# A nanobody against a YcgL domain

This site posed a problem of mixed chemistry: hydrophobic side chains on a helix and neighbouring strands lay among acids, bases and polar loops. A binder had to cover the greasy surface without stranding charges around it. The target was a YcgL domain-containing protein from Psittacicella, and the binder a nanobody, numbered here sequentially along its chain. All structures and outcomes were model predictions, untested by experiment.

Target sequence: MLVSVYVTKDSKFFLYVPFNPKFKNNLELYEDIPTEVKAKFKDGRFIKTINIKEKKLVQISNEEEFNQALANNGFYLFKIDESFVEKQIQQHLKTK

Starting nanobody: EVQLVESGGGLVQAGGSLRLSCVASGIDFDSAIMAWYRQPPGNERDWVATITPKKTYYADSVKGRFTVSRDNAKNTLYLQMNSLEPEDTATYYCWDWIYDIWGQGTLVTVSS

Folding the sequences together gives this model.
């Protein structure tokens, strides 16, 4: 399953969506994403499209919550917390 | 498009100093979240230091000896290593948390 990753300009939020090649990374074409969510990413960055069957998403600690959000809502919104990031980086990964 | 390249490794005597560089291309460095890791010979890769837009963090084993910094104009992350010890011998890697990419590494050897 291909997933596209976006981050806000201030790097405070990540948005994960199912990849759609017809949308060419245009978030406005995703009808299932609420307008207020898309507005957060107006000045944001496209980061990558990744096959989640082949590689884990580093920012996702709860895969069940992530998968349910994609299936039920058509997106997953994740807020970056400084203490969470520090702990994740320190404890996560001697290798990838 | 996105690439990290470390440099500055080499052979140094115990008690010496060395500065590593990690040049990033294809990323927005102003809000980058990056880390240094090291892999001692025959061992797993260990966390060394993290830099966020707000703060820096260090592993206890390097605190007070190593300093992470960045030059946003040059898209370059630095690791200043002072008072080096033989146990600091490792391949040093930079890593970007947002993009989840690694550099190729630069070898640091500290002789006694």
């Amino acid at each position: 399953m291909l997933v596209s990753v976006y981050v806000t300009k201030d790097s405070k939020f990540f948005l994960y969506v199912p990849f759609n090649p017809k949308f060419k990374n245009n978030l406005e074409l995703y009808e299932d994403i609420p307008t207020e969510v898309k507005a957060k990413f107006k000045d944001g960055r496209f980061i990558k499209t990744i096959n989640i069957k082949e590689k884990k998403l580093v920012q996702i600690s709860n895969e069940e919550e992530f998968n349910q959000a994609l299936a039920n809502n058509g997106f997953y919104l994740f807020k970056i917390d400084e203490s969470f990031v520090e702990k994740q980086i320190q404890q996560h990964l001697k290798t990838k | 498009e996105v690439q990290l390249v470390e440099s500055g490794g080499g052979l140094v005597q115990a008690g010496g100093s060395l500065r590593l560089s990690c040049v990033a291309s294809g990323i927005d460095f102003d809000s980058a979240i990056m880390a240094w890791y090291r892999q001692p010979p025959g061992n797993e890769r260990d966390w060394v230091a993290t830099i966020t837009p707000k703060k820096t963090y260090y592993a206890d084993s390097v605190k007070g000896r190593f300093t992470v910094s960045r030059d946003n104009a040059k898209n370059t992350l630095y690791l200043q290593m002072n008072s080096l010890e033989p146990e600091d011998t490792a391949t040093y890697y930079c890593w970007d948390w947002i993009y989840d990419i690694w550099g190729q590494g630069t070898l640091v050897t500290v002789s006694s």

At the start, the binder's CDR3 loop lay across the target's Phe14, Ile47 and Val58, CDR2 faced the helix carrying Glu82 and Ile89, and CDR1 reached Ser11. This design was the first running best.

## CDR3 and the neighbouring loops

The first mutant, I33L with D100E, came out far behind in the prediction. The binder's Ile33 in CDR1 had rested on the target's Val85, while Asp100 in CDR3 had formed a salt bridge with the target's Lys55. Both substitutions were conservative, yet no reliable complex emerged to show which mattered.

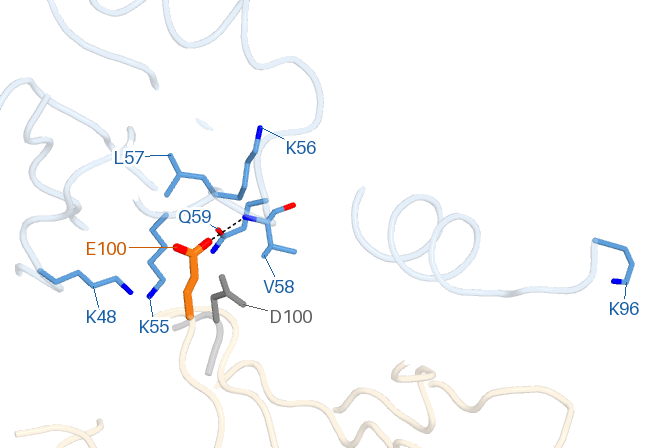
D100E near the target's Lys55 and Val58, with the old side chain gray, the new one orange and target residues blue. Dashes in these pictures mark polar contacts in a single prediction; the text goes by what most predictions agree on, which may be fewer bonds.

K55P with Y99M was also predicted to impair binding severely. The binder's own Lys55, in CDR2, had only grazed the target's Glu82, whereas Tyr99 in CDR3 had leaned on the target's Ile47. Proline may have distorted its loop, but the binding mode was too uncertain to say.

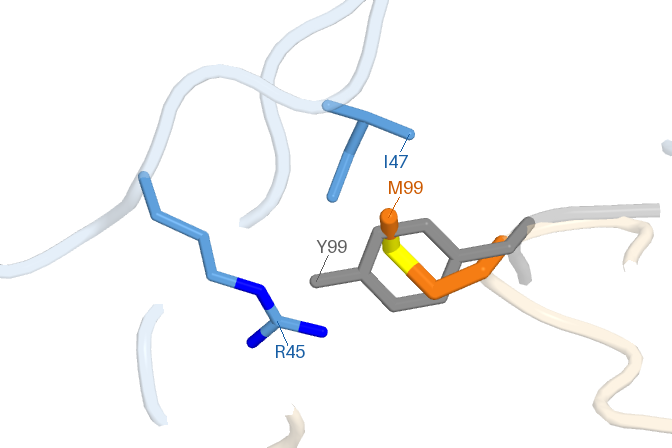
Y99M beside the target's Arg45 and Ile47.

Computed binding went down sharply with W97L and I98Y. In CDR3, Trp97 had spanned the target's Phe14 and helix, hydrogen-bonding to Gln88, and Ile98 had touched Phe14 and Ile47. One side chain shrank as its neighbour grew, and without a dependable structure their effects could not be separated.

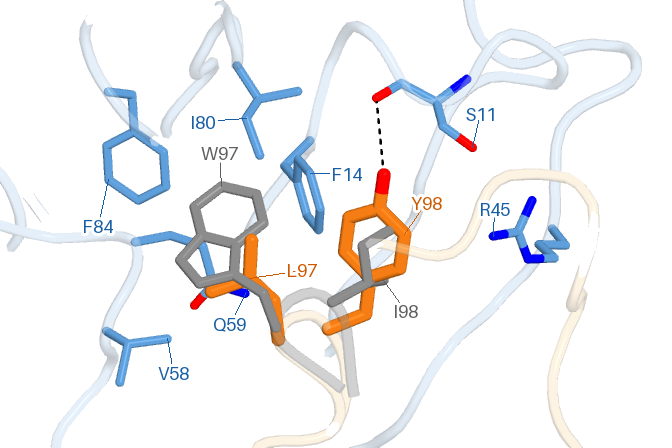
W97L and I98Y among the target's Phe14, Val58, Ile80 and Phe84.

D100N alone brought a large predicted loss. Asparagine kept the contact with the target's Val58 but gave up the salt bridge to its Lys55. Since the amide is almost the same size as the acid, the missing charge was the likely cause.

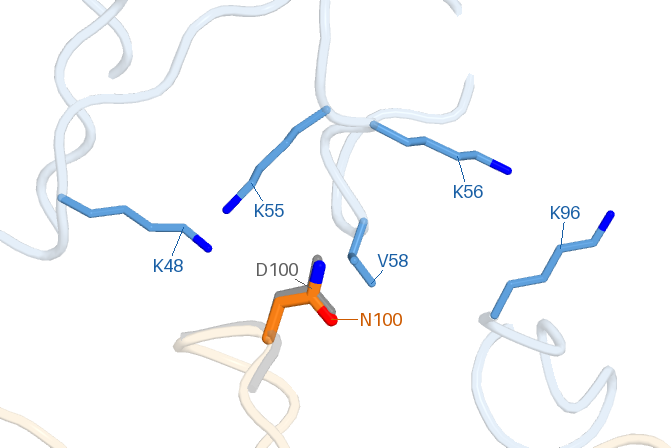
D100N near the target's Lys55 and Val58.

The T50F and Y99S mutant came out behind in the prediction. In CDR2, Phe50 extended threonine's contact with the target's Ile89 to His92 and Leu93. Ser99 kept a backbone hydrogen bond to the target's Lys48 but lost Ile47. The binder also shifted, so the added helix contact came with costs elsewhere.

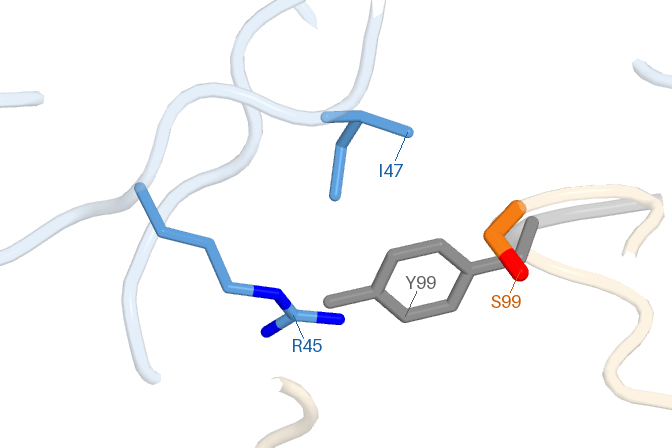
Y99S beside the target's Arg45 and Ile47.

T50D with D100S was expected to hurt badly. It put an acid where the binder had met the target's hydrophobic Ile89 and removed the acid that paired with the target's Lys55. Either could have been costly, though no trustworthy pose was obtained.

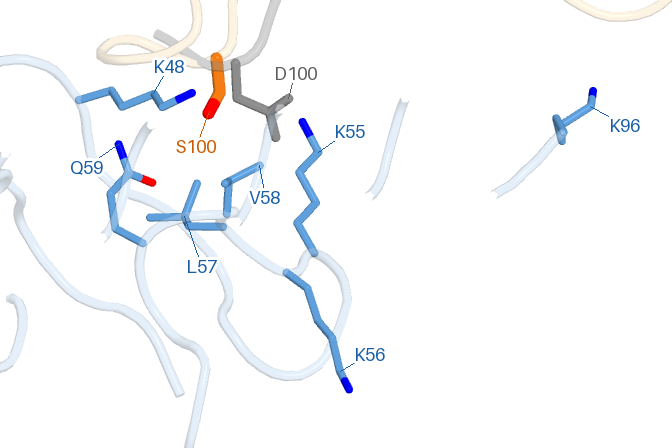
D100S near the target's Lys55 and Val58.

For W95M with Y99W, the predicted loss was again large. The binder's Trp95, at the base of CDR3, had lain against the target's Val58 and Ile89, and Tyr99 against Ile47. The mutant could not be placed with confidence, leaving the cause open.

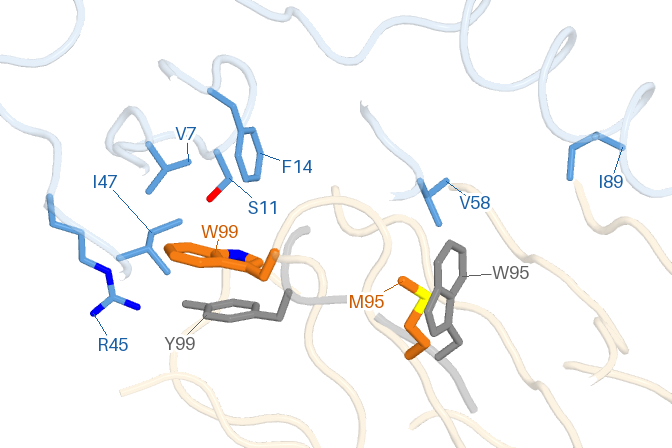
Y99W and W95M with the target's Arg45, Ile47, Val58 and Ile89.

W95Y left computed binding about level and was not kept. The smaller ring traded the target's Val58 and Ile89 for His92, while the binder's Tyr37 settled onto Ile89, perhaps compensating.

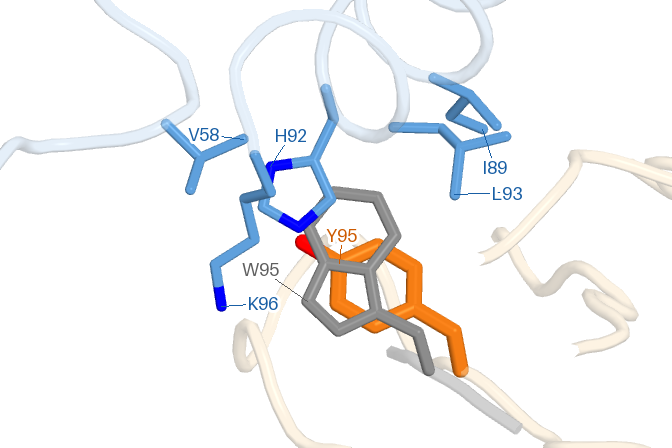
W95Y near the target's Val58, Ile89 and His92.

## CDR1, CDR3 and the Arg45 edge

D28F with W97L came out ahead in the prediction and became the running best. In CDR1, Asp28 had scarcely reached the target's Arg45; Phe28 spread over Val7, Thr8, Lys9, Gly44 and Arg45. Leu97 gave up tryptophan's broad reach, touching the target's Phe84 and Gln88 as the binder repositioned. W97L had fared poorly alongside I98Y, so its partner substitution apparently mattered.

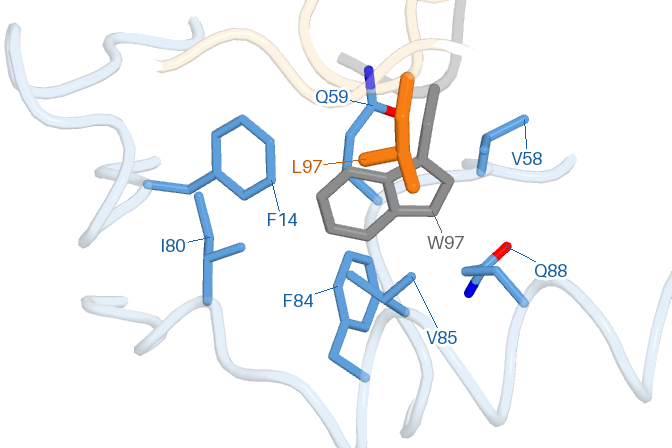
W97L among the target's Phe14, Phe84, Val85 and Gln88.

With S31T and I98F, computed binding fell steeply. Thr31 preserved serine's hydrogen bonds to the target's Lys9 backbone and Ser11, and Phe98 added contacts with Ile47 and Ile80. However, the binder's Phe28 lost the target's Thr8 and Lys9, suggesting that extra bulk had displaced CDR1.

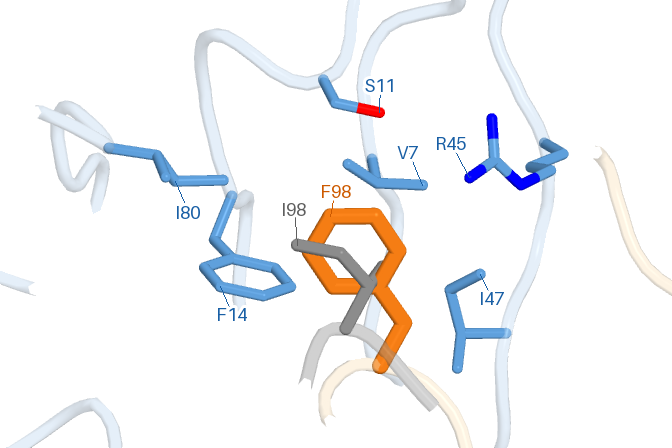
I98F among the target's Val7, Phe14, Ile47 and Ile80.

W95Y with Y99D was predicted to improve binding, and both were carried forward. Trp95 no longer had a stable partner, and Tyr95 merely brushed the target's Gln88. Asp99 exchanged contacts with the target's Ile47 and Lys48 for a salt bridge to Arg45. That pairing was a plausible source of the gain, although this mutant did not isolate it.

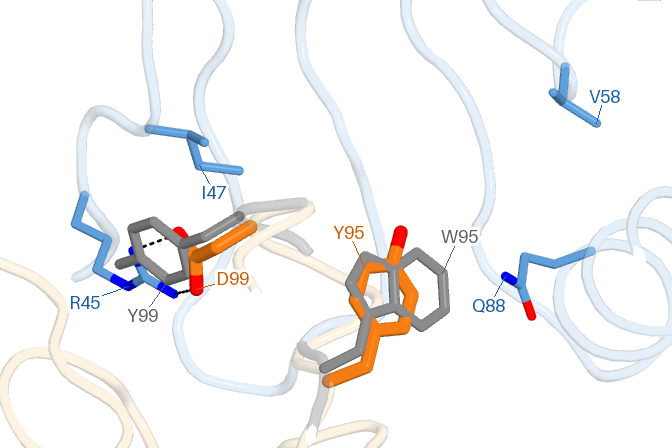
Y99D and W95Y with the target's Arg45, Ile47 and Gln88.

I27E with S31D fell far behind in the prediction. Glu27 lost isoleucine's contact with the target's Arg45 and formed no salt bridge in return. Asp31 lost the hydrogen bonds to the target's Lys9 and Ser11 and sat against Asp10, where like charges probably repelled.

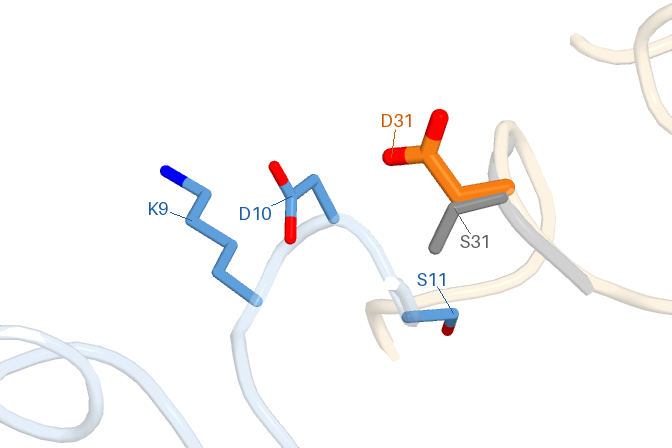
S31D beside the target's Lys9, Asp10 and Ser11.

## The helix face and the charged rim

Y57R gave a predicted gain and joined the running best. This CDR2 tyrosine had lain on the target's Val85 and Ile89; arginine instead formed a salt bridge with Glu82. The binder's framework Tyr37 also engaged the target's Ile89 and Leu93, so charge pairing and better seating on the helix may both have contributed.

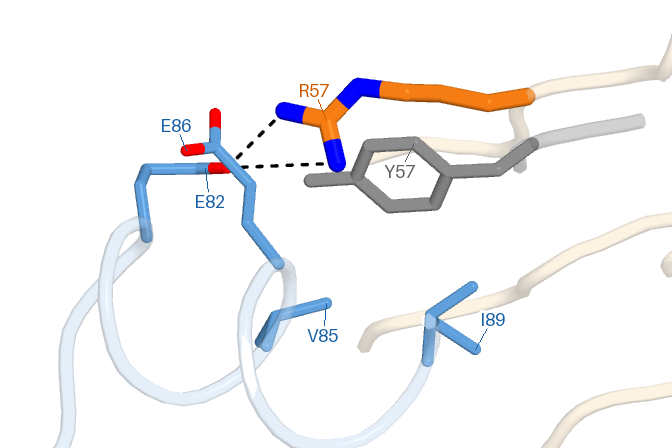
Y57R near the target's Glu82, Val85, Glu86 and Ile89.

F28N was predicted to impair binding heavily. Asparagine made a hydrogen bond to the backbone of the target's Lys9 but surrendered the ring's packing from Thr8 across to Arg45. Broad coverage seemed worth more here than a small polar group.

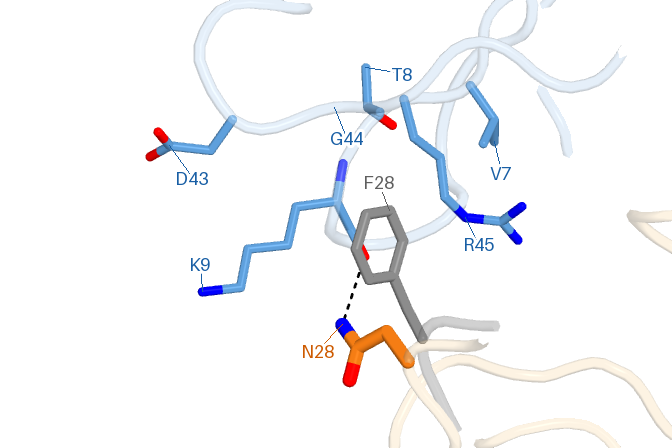
F28N among the target's Thr8, Lys9, Gly44 and Arg45.

D99H sent computed binding far down. Histidine touched the target's Ile47 but lost the salt bridge to Arg45, and the binder's Ile27 left that arginine too. A largely neutral ring appeared a poor replacement for the acid.

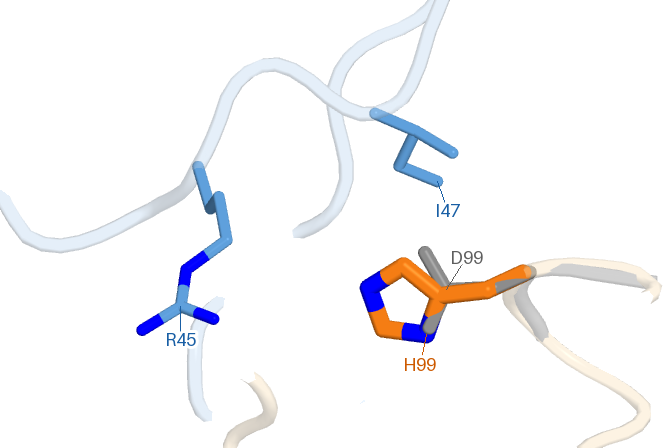
D99H beside the target's Arg45 and Ile47.

I33T with R57M was expected to hurt. Thr33 still met the target's Val85, although with a more polar surface, while Met57 lost the Glu82 salt bridge and only skimmed Val85. The lost charge fitted the Y57R result, but threonine may have shared the cost.

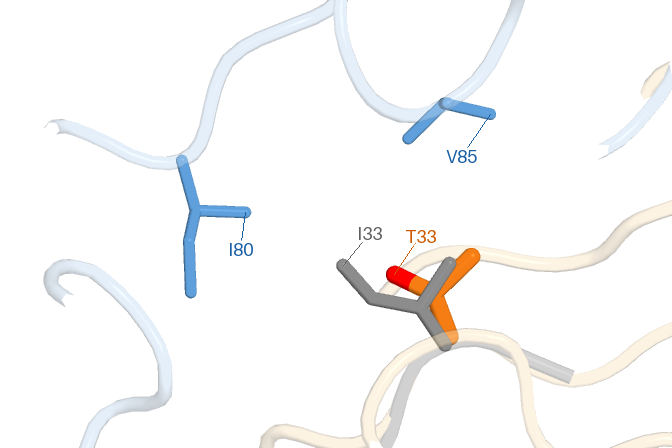
I33T near the target's Ile80 and Val85.

D99N produced a large predicted loss. Asparagine lost the bridge to the target's Arg45 and made only glancing contact with Ile47 and Lys48. With size nearly unchanged, this pointed to the negative charge itself.

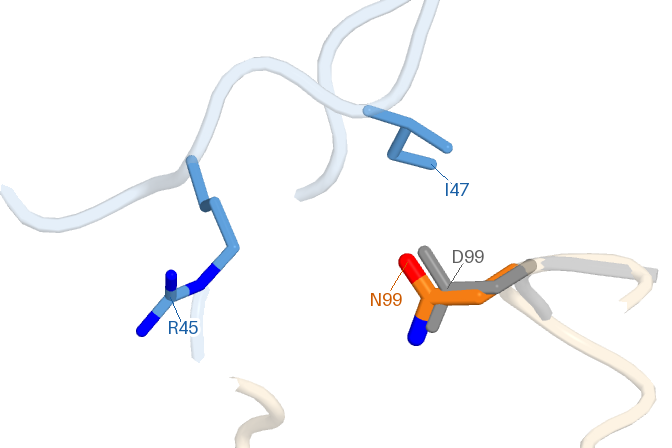
D99N beside the target's Arg45 and Ile47.

The G26S and D100F mutant came out far behind in the prediction. Ser26 in CDR1 lost glycine's faint contact with the target's Arg45. Phe100 found the target's Phe14, Lys48 and Gln59, but abandoned the salt bridge to Lys55 and a hydrogen bond to His92. As with D100N, losing the acid probably mattered.

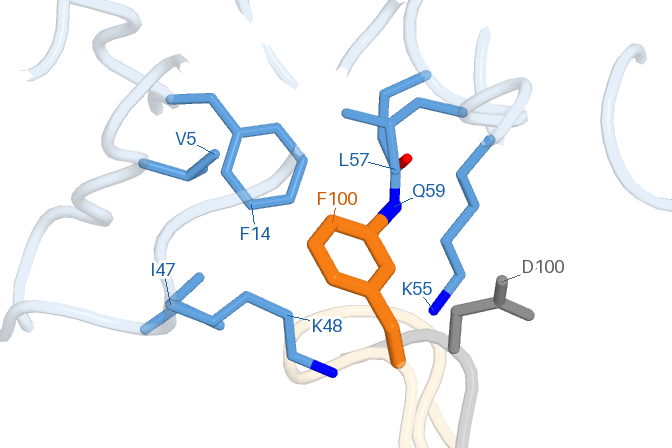
D100F among the target's Phe14, Lys48, Lys55 and Gln59.

D99F likewise lowered computed binding greatly. The ring lay against the target's Arg45 and Ile47 but could not form the salt bridge. Like histidine and asparagine, it also cost the binder's Ile27 its contact with Arg45, suggesting that the acid helped organize this edge.

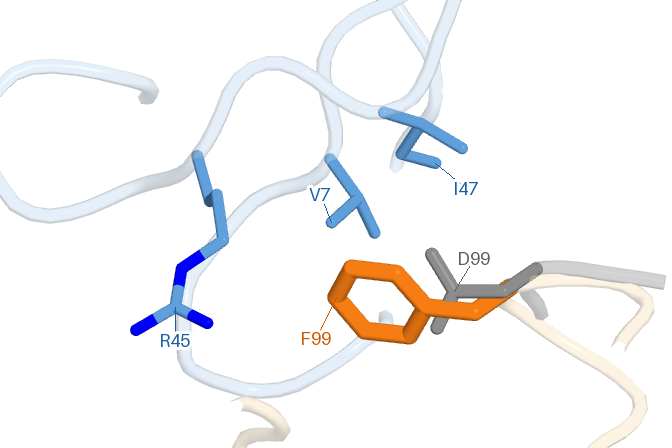
D99F near the target's Val7, Arg45 and Ile47.

## What the site asks of a binder

The best design overall carried D28F, Y57R, W95Y, L97 in place of tryptophan (W97L) and Y99D. It came out far ahead of the start in the prediction, with a confidently modelled interface.

Final nanobody: EVQLVESGGGLVQAGGSLRLSCVASGIFFDSAIMAWYRQPPGNERDWVATITPKKTRYADSVKGRFTVSRDNAKNTLYLQMNSLEPEDTATYYCYDLIDDIWGQGTLVTVSS

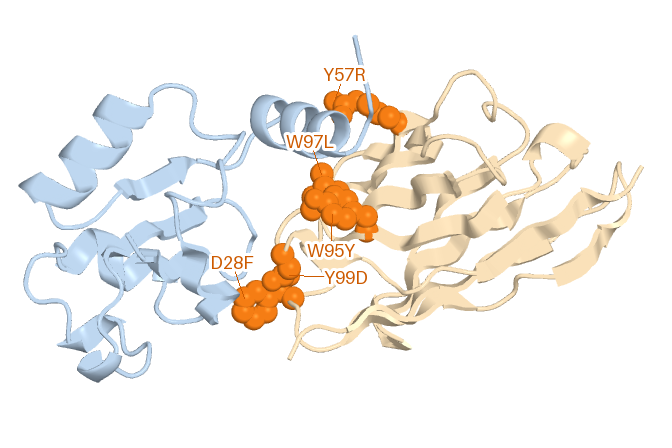
The final complex, with the target pale blue, the binder pale orange and side chains that differ from the start as orange spheres.

The predictions favored a hydrophobic centre bordered by matched charges. The binder's Asp99 and Asp100 paired with the target's Arg45 and Lys55, and its Arg57 with Glu82. The binder's Phe28 covered the target's Thr8, Lys9, Gly44 and Arg45, while the small hydroxyl side chain of Ser31 hydrogen-bonded to the loop at Ser11. In between, the binder's aliphatic Ile33, Leu97 and Ile98 met the target's Val85, Ile89 and Phe14, and its aromatic Tyr37, Trp47 and Tyr95 lined the helix from Ile89 to Leu93.

The predictions argued against neutralizing either CDR3 acid or putting a small polar residue at binder position 28. Less certainly, because the substitutions came in pairs, they disfavored an aromatic ring at 98, an acid at 31 and changes to Thr50. Extra packing was no substitute for a well-placed salt bridge to the target's Arg45 or Lys55.